# Reshaping a minibinder against a HigB family toxin

The target is a HigB family toxin of a type II toxin-antitoxin system from Chitinophagaceae, or possibly one domain of it: MRLLARPIVNDFIRKHPPASVPLNDWFRKTEKADWRDFVHVKETFNSCDGIGNDRYVFNIGGNNYCVVAMINFRARFVYIRGVLTHAEYDSMRGKLDSL

The starting design is a helical minibinder of 93 residues: SEEERKQLKEIKEEAAKAIEIIEEYEAESDKKKQLEILGRLLEAIQAIFSYDIKKPPAYLDRLQELIGRLLDAIDANDPDEIRRVKNEMKALV

Predicted complex (target, then binder):
């Protein structure tokens, strides 16, 4: 998949150094992936959920972090919208599809 | 069909919007503002791929190929390739 807006994740890692290993693993797996639909996404990341408006939430680092991304399967891109701690994710429920 | 002709007209309109947004992206030097412009560009690209045409004309195949090159050039931070792809897209519209 084509990964877009990578600086968002790198900025998060600077603020949350323990996130580096699991988020870089997410980068590597996503870059290598050829996702044709959501079933293929779940084969790579079983805990991934669709949240509407072509947005998806990835649980990363044993549910410590969440990546919110827009995925277009026809154009084969993953557009990173945000990275959240679990606490931030819980506080933003109902607003994540607008990111 | 008449429905497909309407969809192709809409695709051309979205492609023209995308070209204008690419020009904004090229002109912007502030990285934060570039990310905002990128978001608008990707929404326009998503709109282009939202149509379902059973027998796509060569024009649509070429446009989709150029969008793939554009996204690769953006990921690689290659401004010369972005400009080349933009000019090829202009020639199609």
């Amino acid at each position: 998949m084509r990964l877009l807006a990578r600086p968002i994740v790198n900025d998060f890692i600077r603020k949350h150094p323990p996130a580096s290993v699991p988020l870089n693993d997410w980068f590597r797996k996503t870059e290598k992936a050829d996702w044709r639909d959501f079933v293929h996404v779940k084969e790579t990341f079983n805990s991934c959920d669709g949240i509407g408006n072509d947005r998806y939430v990835f649980n990363i680092g044993g549910n410590n972090y969440c990546v919110v991304a827009m995925i277009n399967f026809r154009a084969r891109f993953v557009y990173i919208r945000g990275v959240l701690t679990h606490a931030e994710y819980d506080s933003m429920r109902g607003k994540l599809d607008s990111l | 069909s008449e429905e497909e002709r309407k969809q192709l007209k809409e695709i051309k309109e979205e492609a023209a919007k995308a070209i204008e947004i690419i020009e904004e992206y090229e002109a912007e030097s502030d990285k934060k503002k570039q990310l905002e412009i990128l978001g608008r560009l990707l929404e326009a690209i998503q709109a282009i791929f939202s149509y379902d045409i059973k027998k796509p004309p060569a024009y649509l195949d070429r446009l989709q190929e150029l969008i793939g090159r554009l996204l690769d050039a953006i990921d690689a931070n290659d401004p010369d390739e972005i400009r080349r792809v933009k000019n090829e897209m202009k020639a199609l519209v």

The site on the target combines strand residues (Arg2, Leu3, Leu4, Met70, Asn72, Phe77, Tyr79), helical residues (Pro7, Ile8) and loop residues (Ala5, Asn53, Asp54, Arg74, Ala75). The binder meets it mainly with helices 2 and 3. All structures and binding effects here are computed, and none comes from a measurement.

Every mutation is in the binder. Each mutant is built from and compared with the parent sequence, meaning the best design up to that point.

## Asp75Ser/Asn77Asp

What happens when an aspartate leaves helix 3 and another appears in the next loop? Asp75Ser/Asn77Asp ranks better and becomes the parent sequence. Asp75 formed a salt bridge with the target's Arg6, whereas the smaller serine just brushes the target's Leu3 and Leu4. Position 77 makes no lasting contact either way. A small neutral residue may fit better beside this strand, though the contacts do not clearly explain the gain.

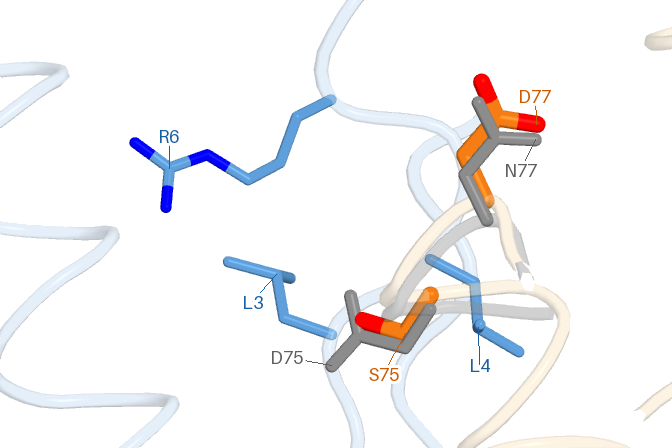
Asp75Ser/Asn77Asp near the target's Leu3, Leu4 and Arg6, with old side chains in gray, new ones in orange and target residues in blue. Here and below, any dashes link polar atoms that lie close in one sampled model; some don't hold up in repeat predictions, and the text doesn't count them.

## Leu38Val/Phe49Met

Are hydrophobic residues on helix 2 interchangeable? With Leu38Val/Phe49Met, computed binding drops sharply. Val38 rests against the target's Tyr79, which leucine only grazed, and Met49 keeps phenylalanine's packing and backbone hydrogen bond at the target's Arg74, along with its contact with Ala75. The contacts leave the loss unexplained. Valine's poorer fit in helices or the missing aromatic ring could contribute.

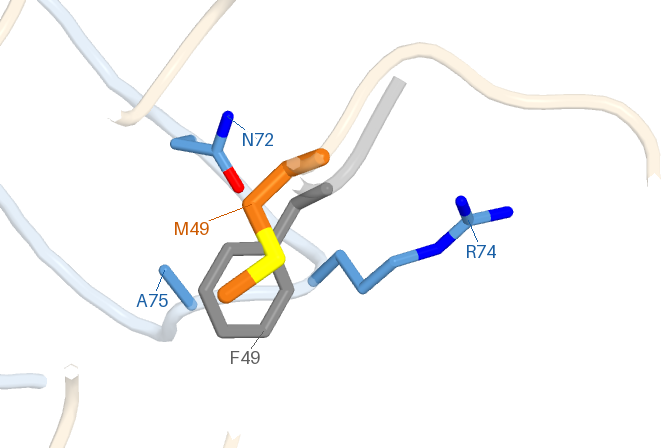
Phe49Met beside the target's Asn72, Arg74 and Ala75.

## Lys55Asp

Does reversing a charge in a binder loop matter? Lys55Asp ranks about the same, so the parent sequence stays. Neither side chain holds a contact with the target. Elsewhere, the binder's Leu38, Gln46 and Ile74 gain packing against the target's Tyr79, Phe77 and Leu4, respectively, so added contacts need not mean a better rank.

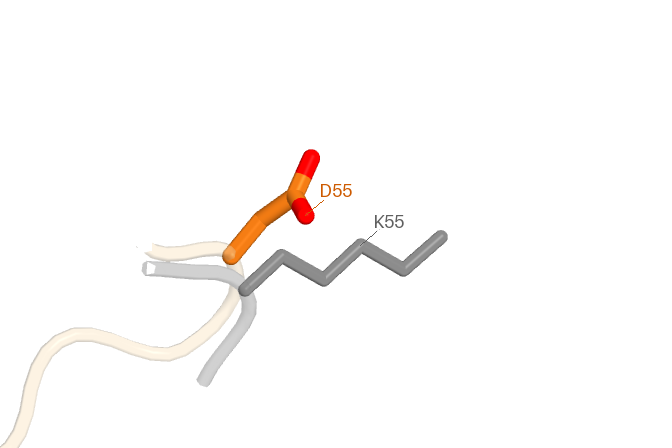
Lys55Asp, with no target residue near enough to draw.

## Leu35Arg/Glu43Arg

How do two arginines fare on helix 2? Predicted affinity is lower for Leu35Arg/Glu43Arg. Leu35 lay against the target's Ala5 and Ile8; arginine keeps Ile8 and gains a backbone hydrogen bond with the target's Tyr79, but loses Ala5. Arg43 gives up glutamate's faint contact with the target's Arg55. A charge may be a poor match for the nonpolar patch around position 35.

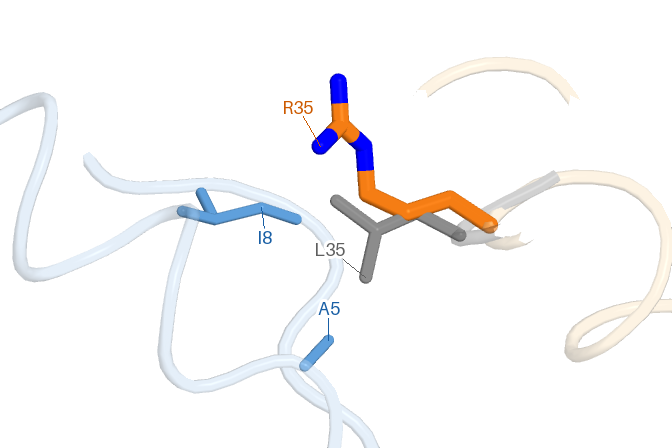
Leu35Arg next to the target's Ala5 and Ile8.

## Gln64Tyr/Leu71Lys

What do a tyrosine and a lysine do on helix 3? Gln64Tyr/Leu71Lys ranks far worse, and the binder can no longer be placed reliably on the target. Gln64 hardly reached the target's Arg74, but Leu71 sat against the target's Arg2 and Phe77. The lysine is the likelier culprit, since it would bring positive charge to a nonpolar contact beside an arginine.

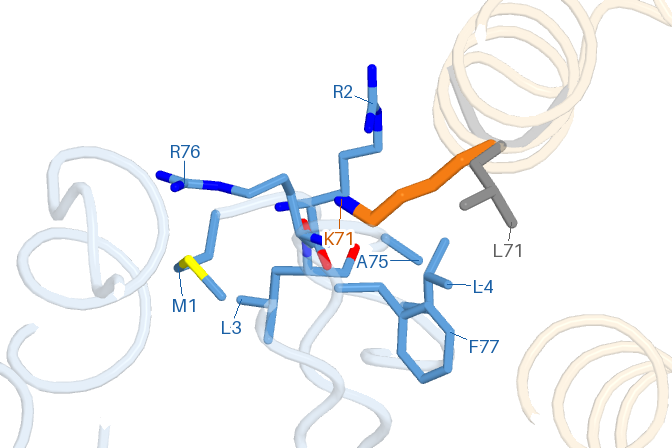
Leu71Lys overlaid on the parent's pose, near the target's Arg2, Leu4 and Phe77.

## Gly68Gln/Asp72Glu

What about longer side chains facing the target's Arg2? Computed binding goes down with Gly68Gln/Asp72Glu. Glycine only skimmed that arginine, and Gln68 now hydrogen-bonds to the backbone of the target's Ala75. Glu72 preserves aspartate's salt bridge to Arg2 but loses the packing against it. This spot may prefer compact residues, even at the price of a hydrogen bond.

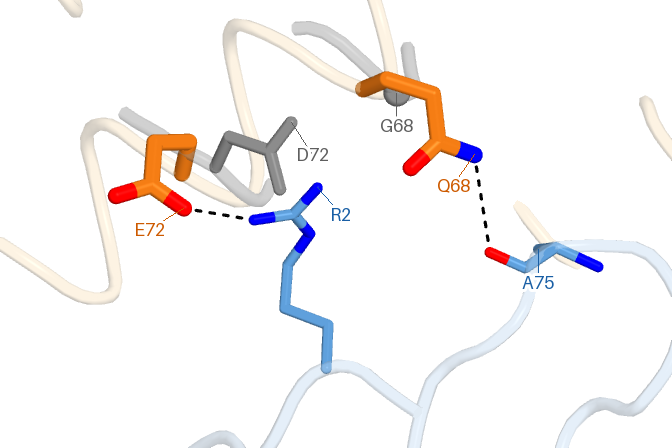
Gly68Gln/Asp72Glu with the target's Arg2 and Ala75.

## Gln46Lys

How does a positive charge at position 46 of helix 2 play out? Gln46Lys raises predicted affinity and is carried into the parent sequence. Glutamine's hydrogen bond with the target's Asp54 becomes a salt bridge. The binder's Leu38 and Ile74 also settle against the target's Tyr79 and Leu4, but they did so with Lys55Asp too, to no benefit. That makes the charge pairing the most plausible reason for this single mutation's gain.

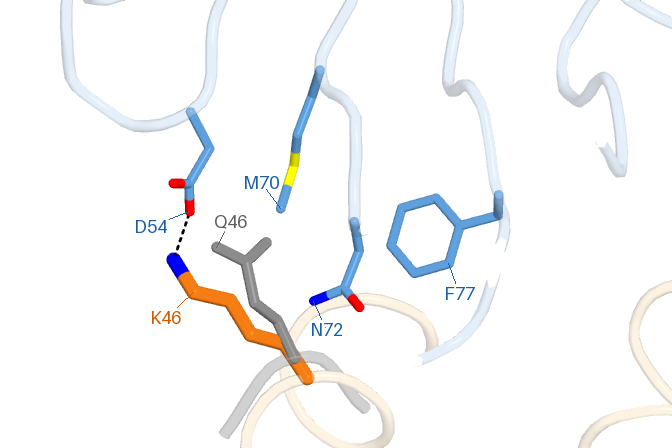
Gln46Lys among the target's Asp54, Met70, Asn72 and Phe77.

## Asp72Gln/Ile74Lys

What follows from changing two nearby residues on helix 3? Asp72Gln/Ile74Lys ranks much worse, with no trustworthy model of the complex. Asp72 supplied packing and a salt bridge at the target's Arg2, and Ile74 leaned on the target's Leu4. Glutamine cannot form that salt bridge, and lysine would put a charge beside the leucine, so either could be responsible.

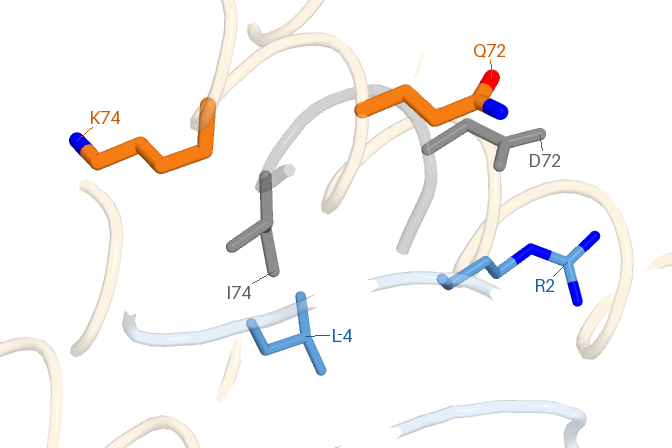
Asp72Gln/Ile74Lys superimposed on the parent's pose, with the target's Arg2 and Leu4.

## Glu43Gly/Ile74Asn

How does the binder respond to glycine in helix 2 and asparagine in helix 3? Glu43Gly/Ile74Asn lowers computed binding. Gly43 loses a marginal contact with the target's Met70, while Asn74 still meets the target's Leu4, as isoleucine did. A polar amide is probably a poorer partner for leucine, and glycine may also loosen the helix.

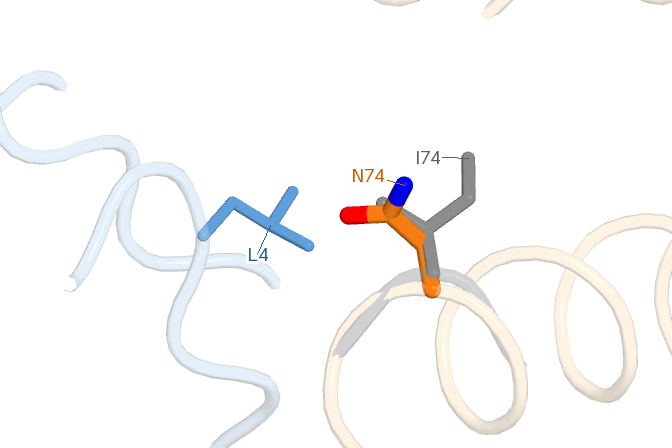
Ile74Asn beside the target's Leu4.

## Lys31Leu/Phe49Tyr

What happens with a substitution toward each end of helix 2? Lys31Leu/Phe49Tyr ranks better and takes over as the parent sequence. Lys31 had no stable partner, but leucine packs against the target's Pro7. Tyr49 retains phenylalanine's backbone hydrogen bond to the target's Arg74 and its packing with Arg74 and Ala75. The extended hydrophobic contact is an appealing explanation, although the tyrosine's share cannot be separated out.

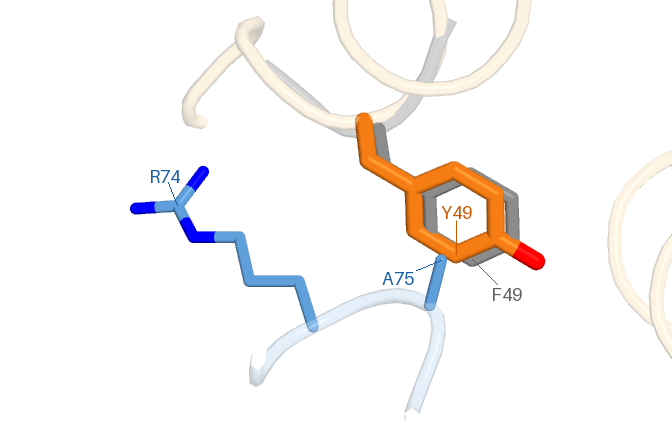
Phe49Tyr with the target's Arg74 and Ala75.

## Gln64Glu/Pro79Leu

Do two positions without firm target contacts affect the result? For Gln64Glu/Pro79Leu, predicted affinity goes down. Glu64 in helix 3 only just reaches the target's Arg74, and binder position 79 in helix 4 still has no partner. The binder's Tyr51 even gains a backbone hydrogen bond to Arg74. These contacts do not account for the decline, which might arise within the binder's own fold.

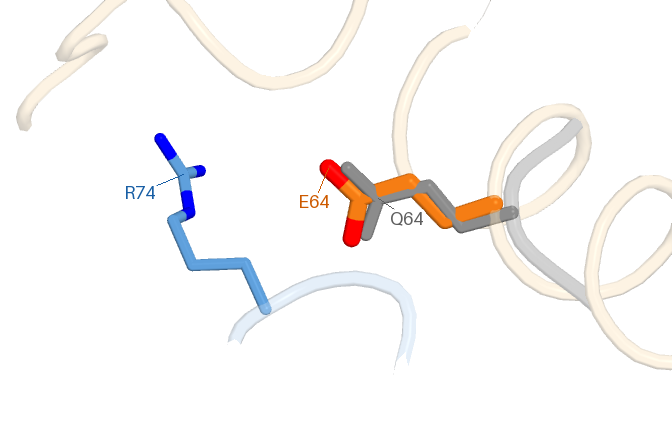
Gln64Glu near the target's Arg74.

## Glu20Ala/Asp61Gln

What is the effect of removing acidic groups from helices 1 and 3? Glu20Ala/Asp61Gln leaves computed binding essentially unchanged and is not kept. Neither position engages the target before or after. The backbone hydrogen bond from the binder's Tyr51 to the target's Arg74 appears again, without evident benefit.

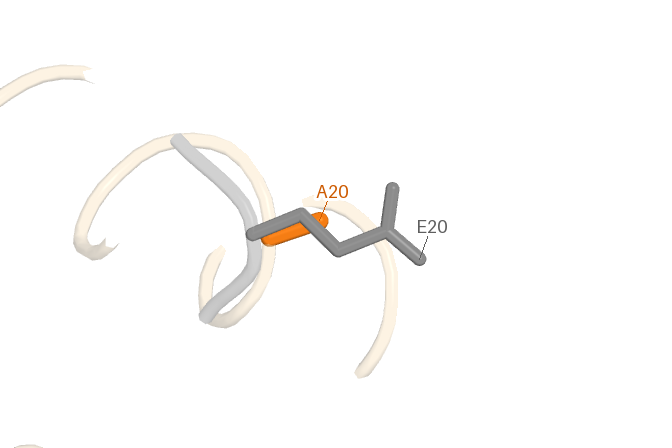
Glu20Ala, with no target residue within drawing range.

## Glu2Lys/Lys55Asp

And if two charges are flipped in opposite directions? Glu2Lys/Lys55Asp ranks level with the parent sequence, which remains in place. The binder's position 2 in helix 1 and position 55 in a loop form no persistent target contacts with either charge, which probably explains the indifference.

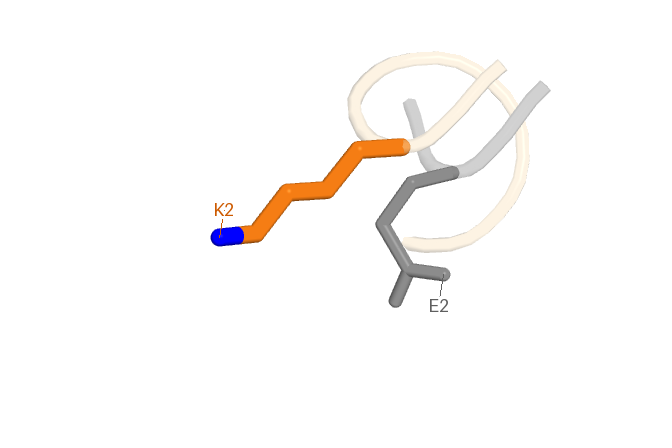
Glu2Lys, which has no target residue close enough to show.

## Leu35Phe/Leu38Gln

How do an aromatic and an amide compare with two leucines on helix 2? Predicted affinity is far lower with Leu35Phe/Leu38Gln. Phe35 keeps leucine's contacts and adds packing against the target's Tyr79 and Arg81, while Gln38 still touches Tyr79. However, the binder's Leu31 comes away from the target's Pro7. The ring may displace this end of the helix, and glutamine makes the contact with Tyr79 more polar.

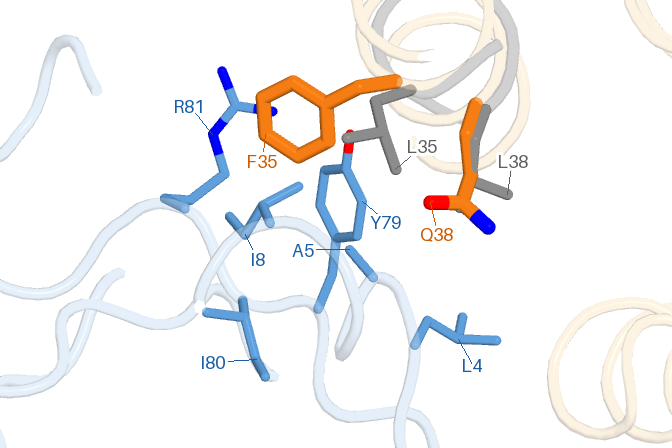
Leu35Phe/Leu38Gln near the target's Ala5, Ile8, Tyr79 and Arg81.

## Leu35Phe/Leu71Phe

What if helices 2 and 3 each receive a phenylalanine? Leu35Phe/Leu71Phe ranks far below the parent sequence. Phe35 spreads onto the target's Tyr79, Ile80 and Arg81, and Phe71 keeps the target's Phe77 but trades Arg2 for Leu4.

The binder's Leu42 picks up the target's Met70, but Leu31 again leaves the target's Pro7. The binder's Ile74 also loses the target's Leu4, and Ser75 loses its hydrogen bond to the target's Leu3 backbone. The pattern suggests that bulkier residues shift the helices out of their close fit.

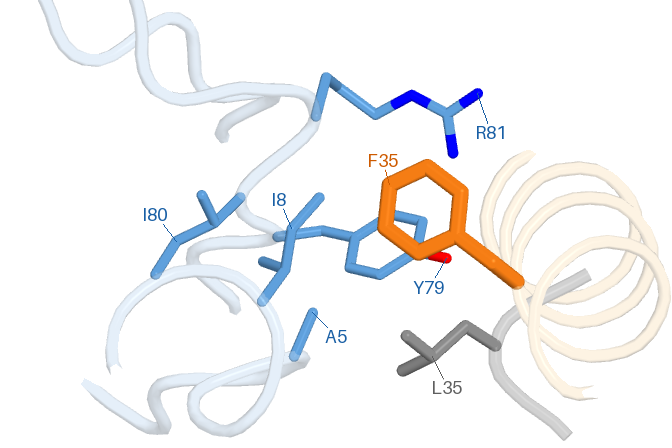
Leu35Phe among the target's Ala5, Ile8, Tyr79, Ile80 and Arg81.

## Glu20Ala

What does the alanine in helix 1 do by itself? Glu20Ala makes no real difference to predicted affinity, and the parent sequence is retained. Position 20 stays out of contact with the target, and the binder's Tyr51 once more gains its backbone hydrogen bond to the target's Arg74. The earlier pairing with Asp61Gln is therefore unlikely to have hidden two opposing effects.

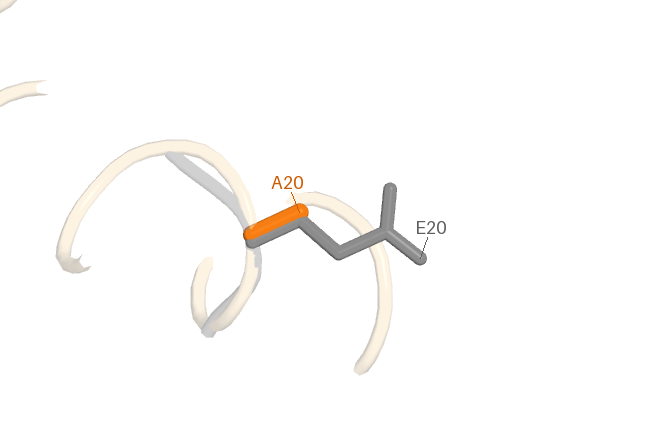
Glu20Ala, with no target residue close enough to appear.

## Leu35Trp/Leu42Trp

How does helix 2 do with two tryptophans? Computed binding falls steeply for Leu35Trp/Leu42Trp. Trp35 leaves the target's Ala5 and extends over Tyr79, Ile80 and Arg81. Leu42 nestled among the target's Leu4, Phe77 and Tyr79; tryptophan abandons Leu4 and reaches Met70, Ile71 and Asn72. The binder's Ser50 gains a backbone hydrogen bond to the target's Arg74, but its Leu71 loses the target's Arg2. The big rings seem to cover more surface at the expense of the original fit.

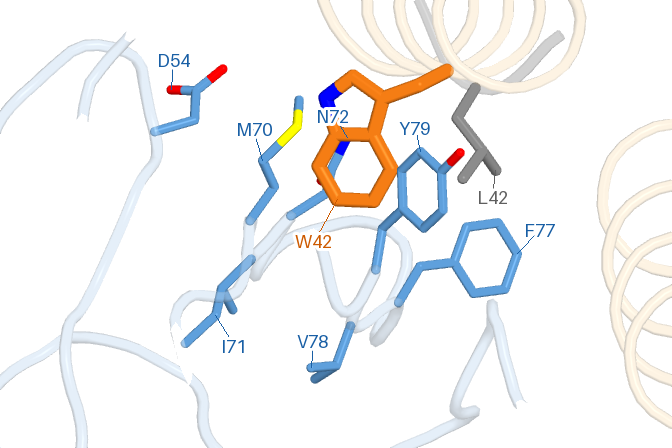
Leu42Trp with the target's Met70, Ile71, Asn72, Phe77 and Tyr79.

## Leu42Phe/Ser75Ile

What comes of larger nonpolar residues at positions 42 and 75? Leu42Phe/Ser75Ile ranks worse. Phe42 keeps the target's Phe77 but leaves Leu4 and Tyr79 for Asp54, Met70, Ile71 and Asn72. Ile75 lies against the target's Arg2, Leu3 and Leu4, but cannot reproduce serine's hydrogen bond to the Leu3 backbone. The binder's Glu43 also ends up near the target's Asp54, a like charge. Any of these changes could outweigh the added packing.

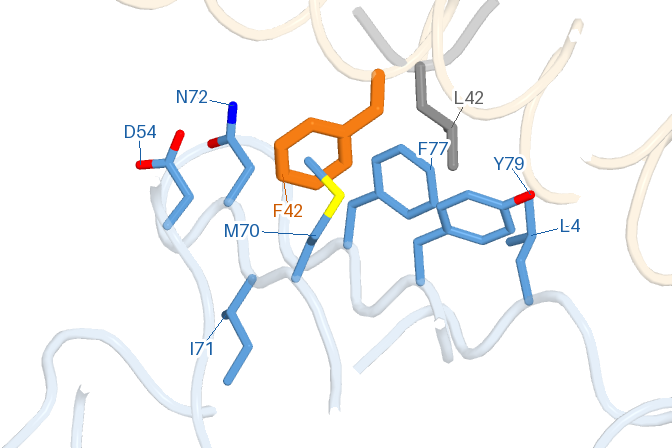
Leu42Phe among the target's Leu4, Asp54, Met70, Phe77 and Tyr79.

## Lys46Val/Leu71Gln

What if one position turns nonpolar while another turns polar? Lys46Val/Leu71Gln ranks far worse, and its placement on the target is too uncertain to interpret. Valine cannot maintain the salt bridge from helix 2 to the target's Asp54, and glutamine replaces the helix 3 leucine that packed against the target's Arg2 and Phe77. Both losses plausibly contribute.

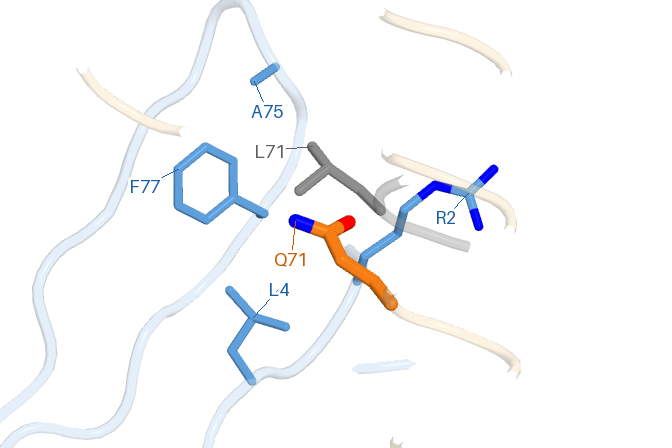
Leu71Gln laid over the parent's pose, beside the target's Arg2, Leu4, Ala75 and Phe77.

## What this target wants from a binder

The best design is Lys31Leu/Gln46Lys/Phe49Tyr/Asp75Ser/Asn77Asp, which ranks far better than the start and has a confidently predicted interface. Its sequence is: SEEERKQLKEIKEEAAKAIEIIEEYEAESDLKKQLEILGRLLEAIKAIYSYDIKKPPAYLDRLQELIGRLLDAISADDPDEIRRVKNEMKALV

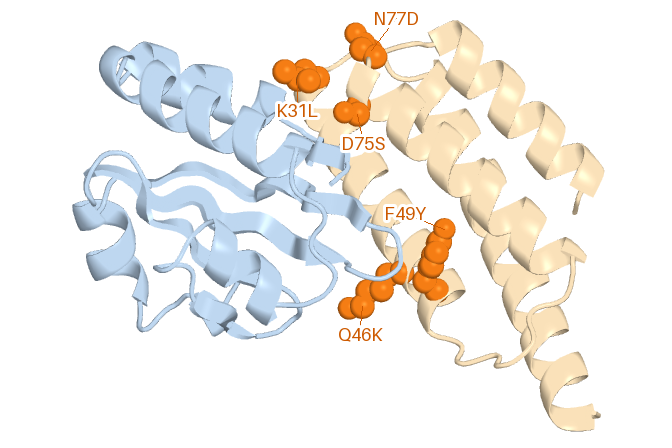
The final complex, with the target in pale blue, the binder in pale orange and side chains that differ from the start as orange spheres.

The predictions favor a band of medium-sized aliphatic side chains. On helix 2, Leu31 meets the target's Pro7, Leu35 its Ala5 and Ile8, Leu38 its Tyr79, and Leu42 its Leu4, Phe77 and Tyr79. On helix 3, Leu71 covers the target's Arg2 and Phe77, and Ile74 its Leu4.

Around this band, they favor Lys46 opposite the target's Asp54, an aromatic residue at 49 against its Arg74 and Ala75, compact Gly68 and Asp72 at its Arg2, and a small polar Ser75 at its Leu3 backbone. Only the lysine's benefit is shown by a single mutation, so the other preferences are inferred from pairs.

The predictions argue against aromatic bulk at binder positions 35, 42 and 71, and against polar or charged residues at 35, 38, 71 and 74. Changing charges away from the interface offers little. For this target, a side chain's size and chemistry appear to matter more than how many residues it touches.